Researcher: The target is TsaE, the tRNA threonylcarbamoyladenosine biosynthesis protein, from Bacillota.
Target sequence: MALVWRTRSAGETEEFGRLLATVLLPGDVLCLHGDLGAGKTVLARGIARGLGITGPVTSPTFTLINEYSGRLPLYHMDVYRLDGPGDMADLGYEEYFYGDGVTLVEWAGRIEEVLPSERLDIYLKGFPGEPELREILLIPRGKRYEELVKELSALARAGY
Starting minibinder: MEVYEVEFPDDLSPEQAEKVLDFASPIMEALENGDEEEAEEYFEELIEELREEDDAPYDDMRFRRL

Modelled complex:
Amino acid sequence: MALVWRTRSAGETEEFGRLLATVLLPGDVLCLHGDLGAGKTVLARGIARGLGITGPVTSPTFTLINEYSGRLPLYHMDVYRLDGPGDMADLGYEEYFYGDGVTLVEWAGRIEEVLPSERLDIYLKGFPGEPELREILLIPRGKRYEELVKELSALARAGY
Amino acid sequence: MEVYEVEFPDDLSPEQAEKVLDFASPIMEALENGDEEEAEEYFEELIEELREEDDAPYDDMRFRRL
């Protein structure tokens, strides 16, 4: 089962991120896909806020990984500038993907070969002519993420 | 925010996921307007696009508003 969310502003996309954060567990890996301006960093900020992180949250374009301490550790990666999966070895990425925090990967398609086979894939799309409209597709890969999506669906039915 | 559940028979490739997003907007709009015939037409087109990649039983696929 997958979910499709439609948001009509950056504020709603951030609110969705806050809701998503309520169902995250240690070791979760979320992979963000979408073009520039699709809302990946806005969603990342919402997730961080939902984990209780109150400081600035920006894309780690130059640092490659930013670490935050909230209700769970948050490891925010932006791999846009990497040449491919080979460059990931220098990051010690296994410590993050298989550790005890939540790992959030912007531009995850660039490192497909090293992503965990079990993960949550999140596809964001904007629309020309409707500049604030976004569609967000959640695809669970593996049993943990099927349970995550079912829990999120139950929250949506309850009138989050 | 508007939320829909979608049941897929199998895992979607990245290319298939993008096709689902392409059709999600017109399907959801048709459903919101109560135009079941238009929604079904978009579903059929989406199913044909997904089947270009594999032979999974997409006929059971549904969009359901929460």
All the structures here are computed models, and each change in binding is a prediction, not a measurement. The first mutant combines F8Y, P14D and D59S. In the starting design, F8 sits in a loop against the target's A2, P14 begins the first helix with only slight contact to the target's Y123, and D59 lies in a loop away from the target. What happens?

Modeller: The mutant is predicted to improve binding, so all three substitutions carry forward. Y8 now reaches the target's M1, A2 and I139. D14 hydrogen-bonds to Y123 and forms a salt bridge with the target's R141, though it also sits near two target acids, E112 and D121. S59 still touches nothing. The new polar and charged contacts may help, but the three substitutions can't be separated.

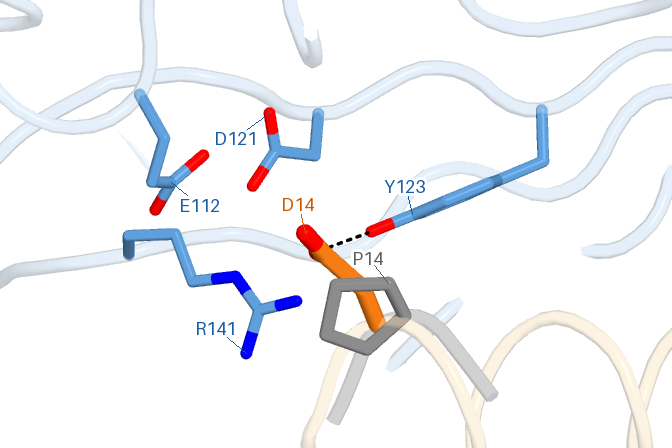
Close-up of P14D with the target's E112, D121, Y123 and R141; the old side chain is gray, the new one orange and the target's residues blue. Only one of the repeated predictions is pictured each time, with dashes for its possible hydrogen bonds; the text goes by what most predictions agree on, which may be fewer bonds.

Researcher: On that running best, consider Y4V + S13D + E29Q. Y4 is in the first strand, where its backbone pairs with that of the target's V4. S13, in the loop before the helix, is at the edge of R141, and E29, late in the helix, is at the edge of the target's R6.

Modeller: Predicted affinity falls, and the running best stays. V4 of the binder keeps the backbone pairing, and D13 and Q29 gain no real contact. Elsewhere D14 loses its salt bridge with R141, while L12 gains contact with I139. Losing the negative charge at position 29, near R6, may contribute, but the contacts don't settle which substitution matters.

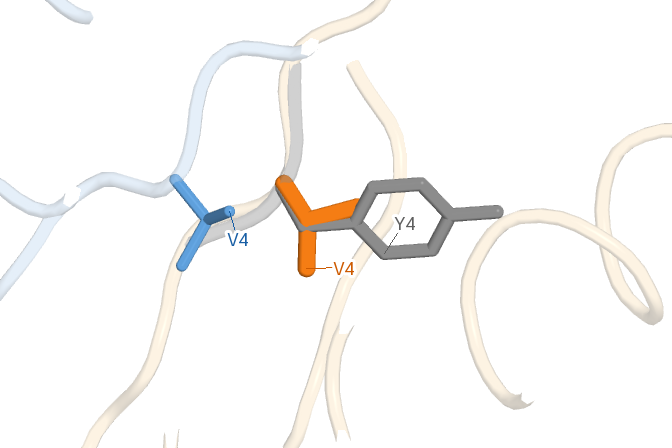
Close-up of Y4V beside the target's V4.

Researcher: Now a single substitution, R64Q. R64 is in the second strand, close to the target's R157, so two positive charges face each other.

Modeller: Predicted affinity holds about level, and R64 stays. Q64 makes no steady contact. The repulsion is gone, yet nothing replaces it, which suggests that this pair of charges costs little in the model.

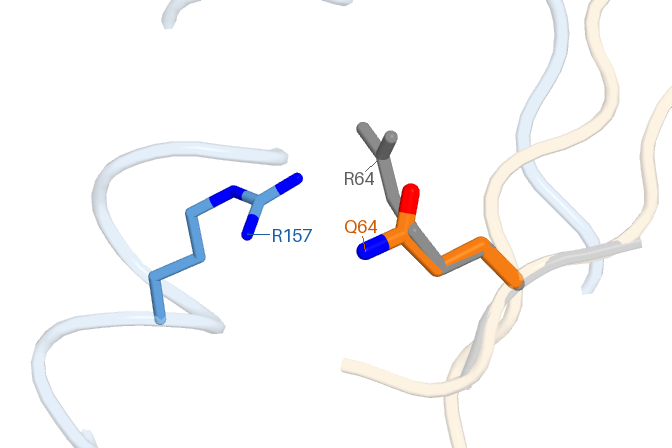
Close-up of R64Q near the target's R157.

Researcher: What about D11N + L21G + D22N? D11, in the loop, has a salt bridge with R141. L21, on the first helix, lies against the target's Y123, K125, E135 and L137, and its neighbour D22 has a salt bridge with K125.

Modeller: This mutant is predicted to impair binding severely, and is dropped. N11 only grazes the target's P140, N22 only grazes K125, and G21 keeps just a backbone hydrogen bond to K125. Two charge pairs and a greasy side chain vanish together, a likely reason for the drop, though their shares are unknown.

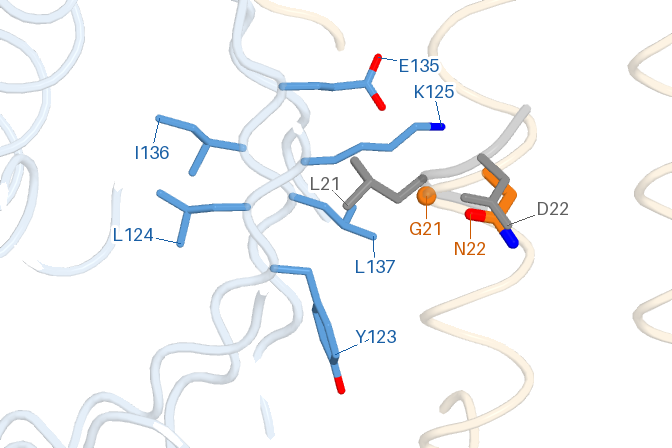
Close-up of L21G and D22N with the target's Y123, L124, K125, E135, I136 and L137.

Researcher: Then L12A + A24Q + L66I. L12, in the loop, gives a backbone hydrogen bond to R141. A24, on the helix, rests on the target's V4, and L66, at the chain's end, covers the target's S153 and R157.

Modeller: Predicted affinity falls steeply, so the running best is unchanged. A12 keeps the backbone bond, I66 keeps both neighbours, and Q24 even adds a hydrogen bond to E135. However, Y8 loses M1, D11 no longer lies against R141, and E2 loses its salt bridge with R6. The local contacts don't explain so large a drop.

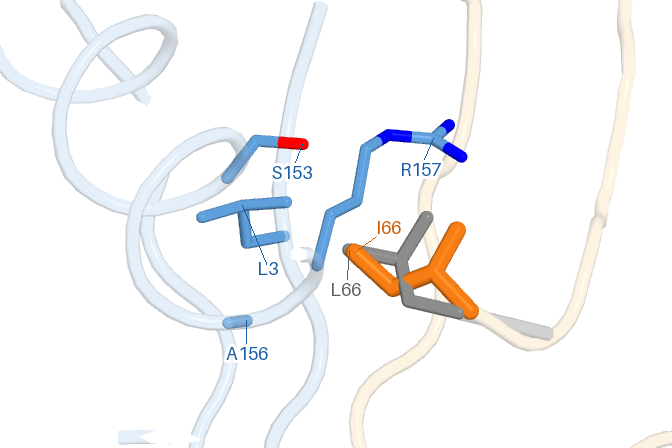
Close-up of L66I with the target's L3, S153, A156 and R157.

Researcher: L12A comes up again, this time as L12A + L21M + E29F. The old residues are the same L12, L21 and E29 of the running best, with E29 still barely reaching R6.

Modeller: Again binding is predicted to be much weaker, and nothing carries forward. M21 keeps Y123, K125 and L137 but loses E135, while F29 moves onto the target's L133. D11 loses its salt bridge with R141. Swapping an acid for a greasy ring near R6 is one plausible cost among three substitutions.

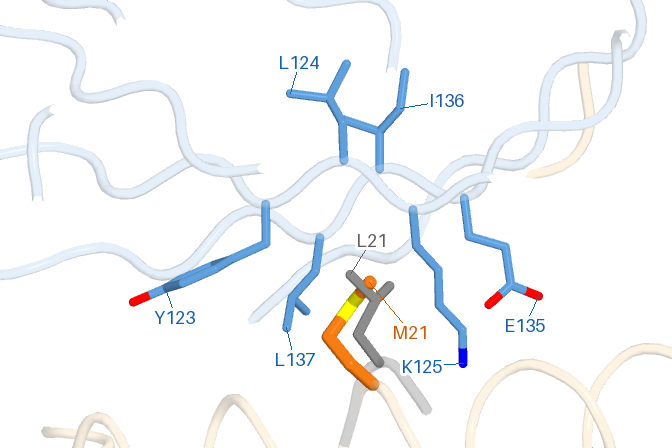
Close-up of L21M with the target's Y123, L124, K125, E135, I136 and L137.

Researcher: Consider M1L + Y8R + E29Y. M1, at the start of the chain, nestles among the target's W5, T7, E12, E15 and F16. Y8 touches M1, A2 and I139 of the target.

Modeller: The mutant is predicted to impair binding by a large margin, and is set aside. L1 loses E15 and F16 but gains Y160. R8 makes no steady contact, Y29 only brushes R6, E130 and L133, and both D11 and D14 lose their salt bridges with R141. A charged R8 probably suits the nonpolar surface around A2 and I139 poorly.

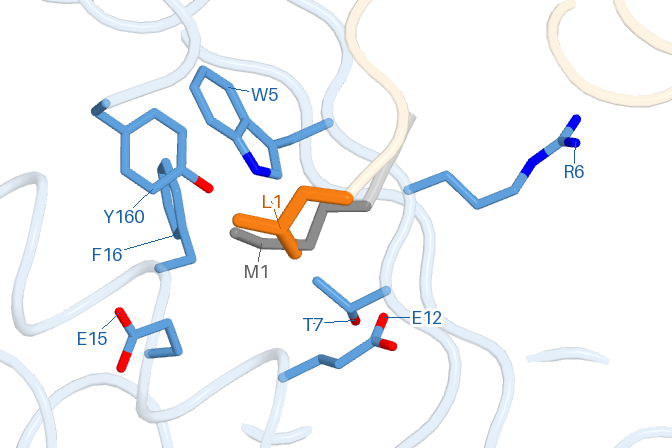
Close-up of M1L with the target's W5, R6, T7, E12, E15, F16 and Y160.

Researcher: L12Y stands alone. The L12 side chain has no listed packing; the contact is the backbone hydrogen bond to R141. Does a larger ring find something to hold?

Modeller: It does, since Y12 lies against I139 and keeps the backbone bond. Even so, predicted affinity drops sharply, and L12 stays. Y8 loses both M1 and A2, and D11 loses its packing on R141. The bulkier residue may crowd its neighbours, so one new contact doesn't pay for those lost.

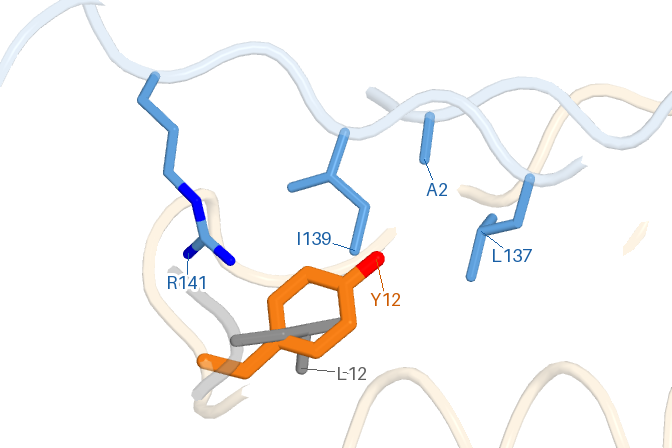
Close-up of L12Y with the target's A2, L137, I139 and R141.

Researcher: Next, V3W + V6M + D14Y. In the first strand, V3 sits against the target's W5 and A156, and V6 pairs its backbone with A2 while its side chain also touches A2. D14 has its bonds to Y123 and R141.

Modeller: Binding is predicted to weaken greatly, and the running best stands. W3 spreads over the target's L3, W5, L19, L152 and A156, and Y14 covers H33 and Y123. M6 keeps only the backbone pairing, and the salt bridges to R141 disappear. More surface is covered, yet the prediction is worse, perhaps because of those lost charge pairs.

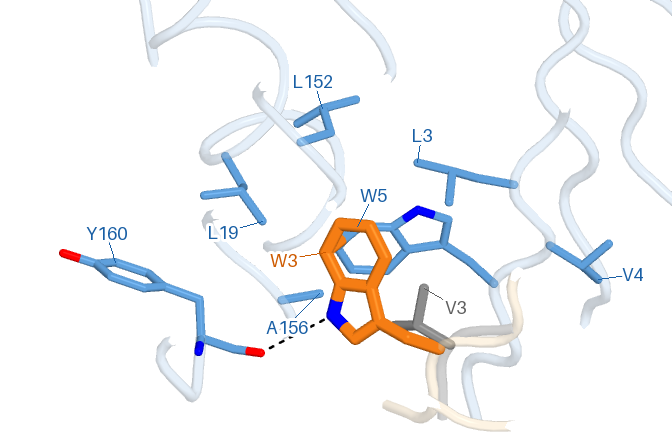
Close-up of V3W with the target's L3, V4, W5, L19, L152, A156 and Y160.

Researcher: E2N + E5R + Y8R changes two acids of the first strand. E2 has salt bridges with the target's R6 and R8, and E5 has one with R157 plus a hydrogen bond to S153. Y8 is as before.

Modeller: Predicted affinity collapses, and the model can't place this mutant reliably on the target, so no new contacts can be read. The likely trouble is charge: an arginine at position 5 would meet the target's R157, and the acid facing R6 and R8 is gone. The share of each substitution is unknown.

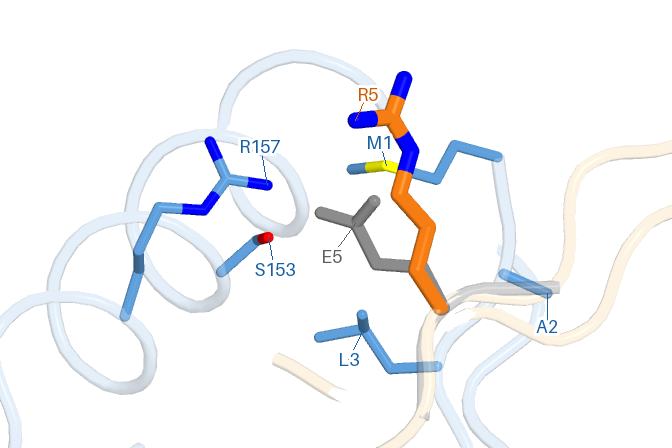
Close-up of E5R with the target's M1, A2, L3, S153 and R157.

Researcher: E2L + D22L + A24M removes two acids, E2 beside R6 and R8 and D22 beside K125, and enlarges A24, which rests on V4.

Modeller: This one is predicted to impair binding, though less drastically, and it isn't kept. L2 retains the backbone pairing with R6 but no salt bridge, L22 barely meets K125, and M24 still touches V4 while M28 loses it. Leucine can't answer the target's positive charges, which probably accounts for part of the loss.

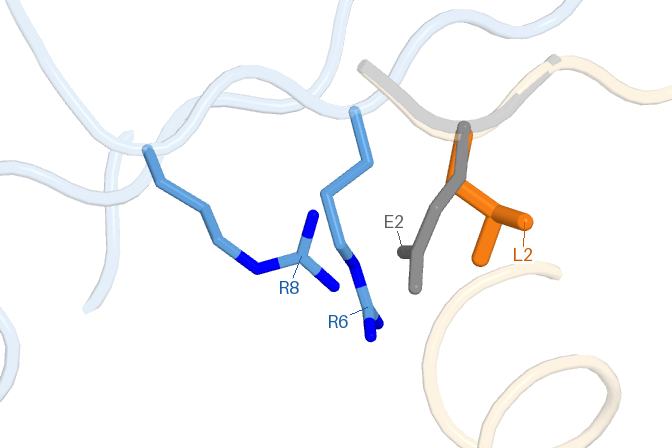
Close-up of E2L with the target's R6 and R8.

Researcher: A single substitution again, E18R. E18 is on the first helix and barely meets Y123. What does reversing its charge do?

Modeller: E18R is predicted to improve binding, and it joins the running best. R18 now lies against Y123, and A17 gains I139. D14 is no longer close to E112 and D121, although D11 loses its packing on R141. The longer side chain probably offers Y123 more to rest on. Because the substitution is alone, the gain belongs to it.

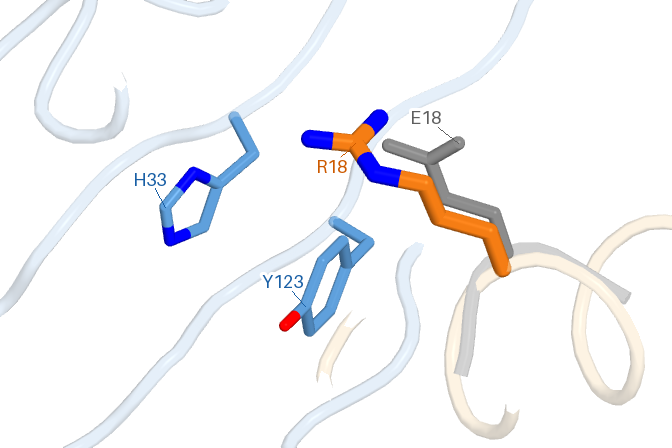
Close-up of E18R with the target's H33 and Y123.

Researcher: With R18 in place, V3W returns, now by itself. V3 still contacts W5 and A156.

Modeller: Predicted affinity again falls far, and V3 remains. W3 touches W5, L19 and A156, but A24 loses V4, and M1 trades its packing on E12 for a backbone hydrogen bond. Tryptophan is probably too bulky here, whatever it touches.

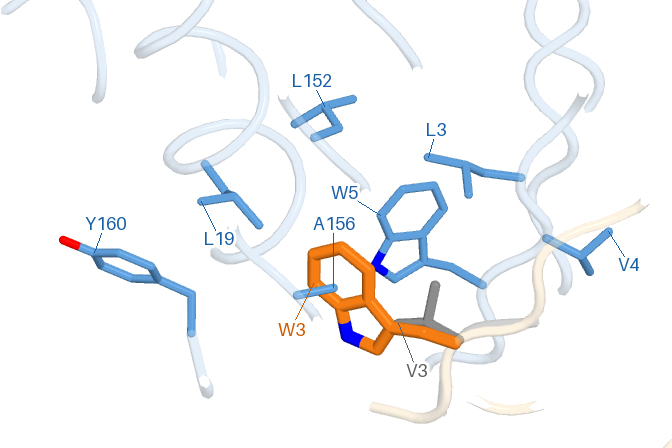
Close-up of V3W, as a lone substitution, with the target's L3, V4, W5, L19, L152, A156 and Y160.

Researcher: M1I + V6A + D11Y touches three places: M1 in its pocket of W5, T7, E12, E15 and F16, V6 against A2, and D11 with its salt bridge to R141.

Modeller: The mutant is predicted to bind far less well, and is rejected. I1 keeps only W5 and E12, A6 keeps the backbone pairing but not the side-chain contact, and Y11 lies on R141 without a charge to offer it. Shorter nonpolar side chains at positions 1 and 6 probably leave surface uncovered.

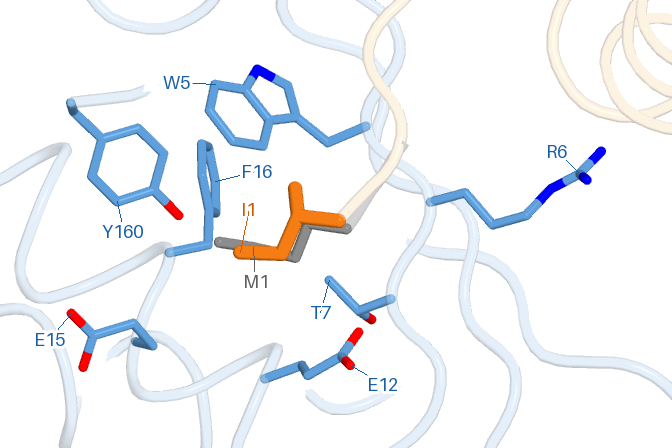
Close-up of M1I with the target's W5, R6, T7, E12, E15, F16 and Y160.

Researcher: And E5M + D22L + A24R? E5 holds R157 and S153, D22 holds K125, and A24 rests on V4.

Modeller: Binding is predicted to suffer badly, and once more the model gives no dependable placement, so the new contacts stay unknown. Two acids that face basic target residues are lost together, a reasonable suspect, but A24R can't be excluded.

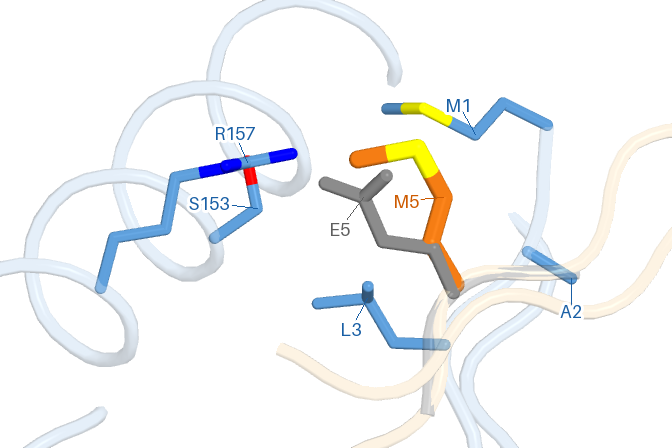
Close-up of E5M with the target's M1, A2, L3, S153 and R157.

Researcher: V6I + L21F + F43L makes three nonpolar swaps. V6 touches A2, L21 covers Y123, K125, E135 and L137, and F43, on the second helix, has no steady contact with the target.

Modeller: Predicted affinity rises, and all three substitutions carry forward. F21 adds L124 and I136 to the four residues L21 already met, plus a backbone hydrogen bond to K125. I6 keeps its backbone pairing and now touches V4, while L43 still meets nothing. D22 loses its salt bridge with K125. The larger ring at position 21 probably covers more nonpolar surface, but the gain belongs to the trio.

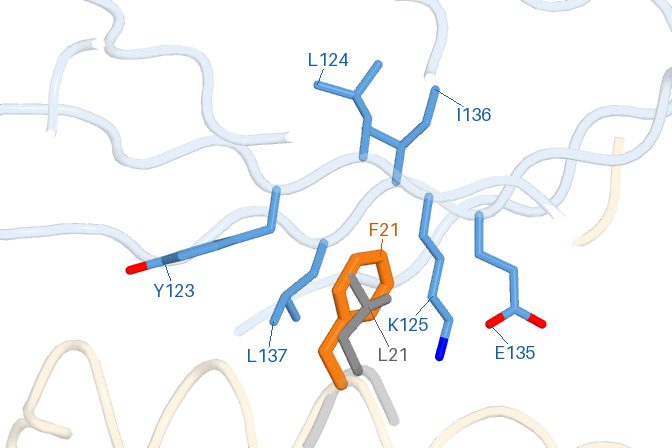
Close-up of L21F with the target's Y123, L124, K125, E135, I136 and L137.

Researcher: With no mutants left, which design stands?

Modeller: The last running best, which carries V6I, F8Y, P14D, E18R, L21F, F43L and D59S. It is predicted to bind far better than the starting design.
Final design: MEVYEIEYPDDLSDEQARKVFDFASPIMEALENGDEEEAEEYLEELIEELREEDDAPYSDMRFRRL

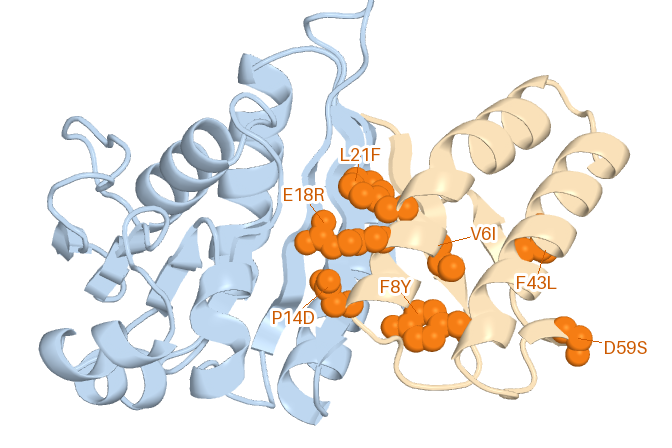
The whole final complex, with the target pale blue, the binder pale orange and the side chains that differ from the start as orange spheres.

Researcher: What does this target want from a binder?

Modeller: The predictions favor a first strand whose backbone pairs with the target's strand at A2, V4 and R6. Along it, acids at positions 2 and 5 suit R6, R8 and R157; every mutant that lost one fared worse, always in company. Position 3 should stay small, since V3W fails even alone. Position 1 favors methionine over leucine or isoleucine, and position 6 a branched nonpolar residue over methionine or alanine, though those comparisons are mixed with other substitutions.

On the first helix, position 21 appears to want a large aromatic residue over Y123, K125 and L137, and position 18 an arginine against Y123, the clearest single gain. Position 24 is best left as a small alanine, with the same doubt about company. Acids at 22 and 29 look useful near K125 and R6, but the final design improves even without the D22 salt bridge.

In the loop, keep L12, as tyrosine there fails alone. Tyrosine suits position 8 and arginine doesn't appear to. Acids at 11 and 14 can meet R141, though the final model shows neither salt bridge. R64 matters little. Above all, avoid placing positive charge near R157, stripping acids from the basic patches, or adding bulk merely to gain a contact.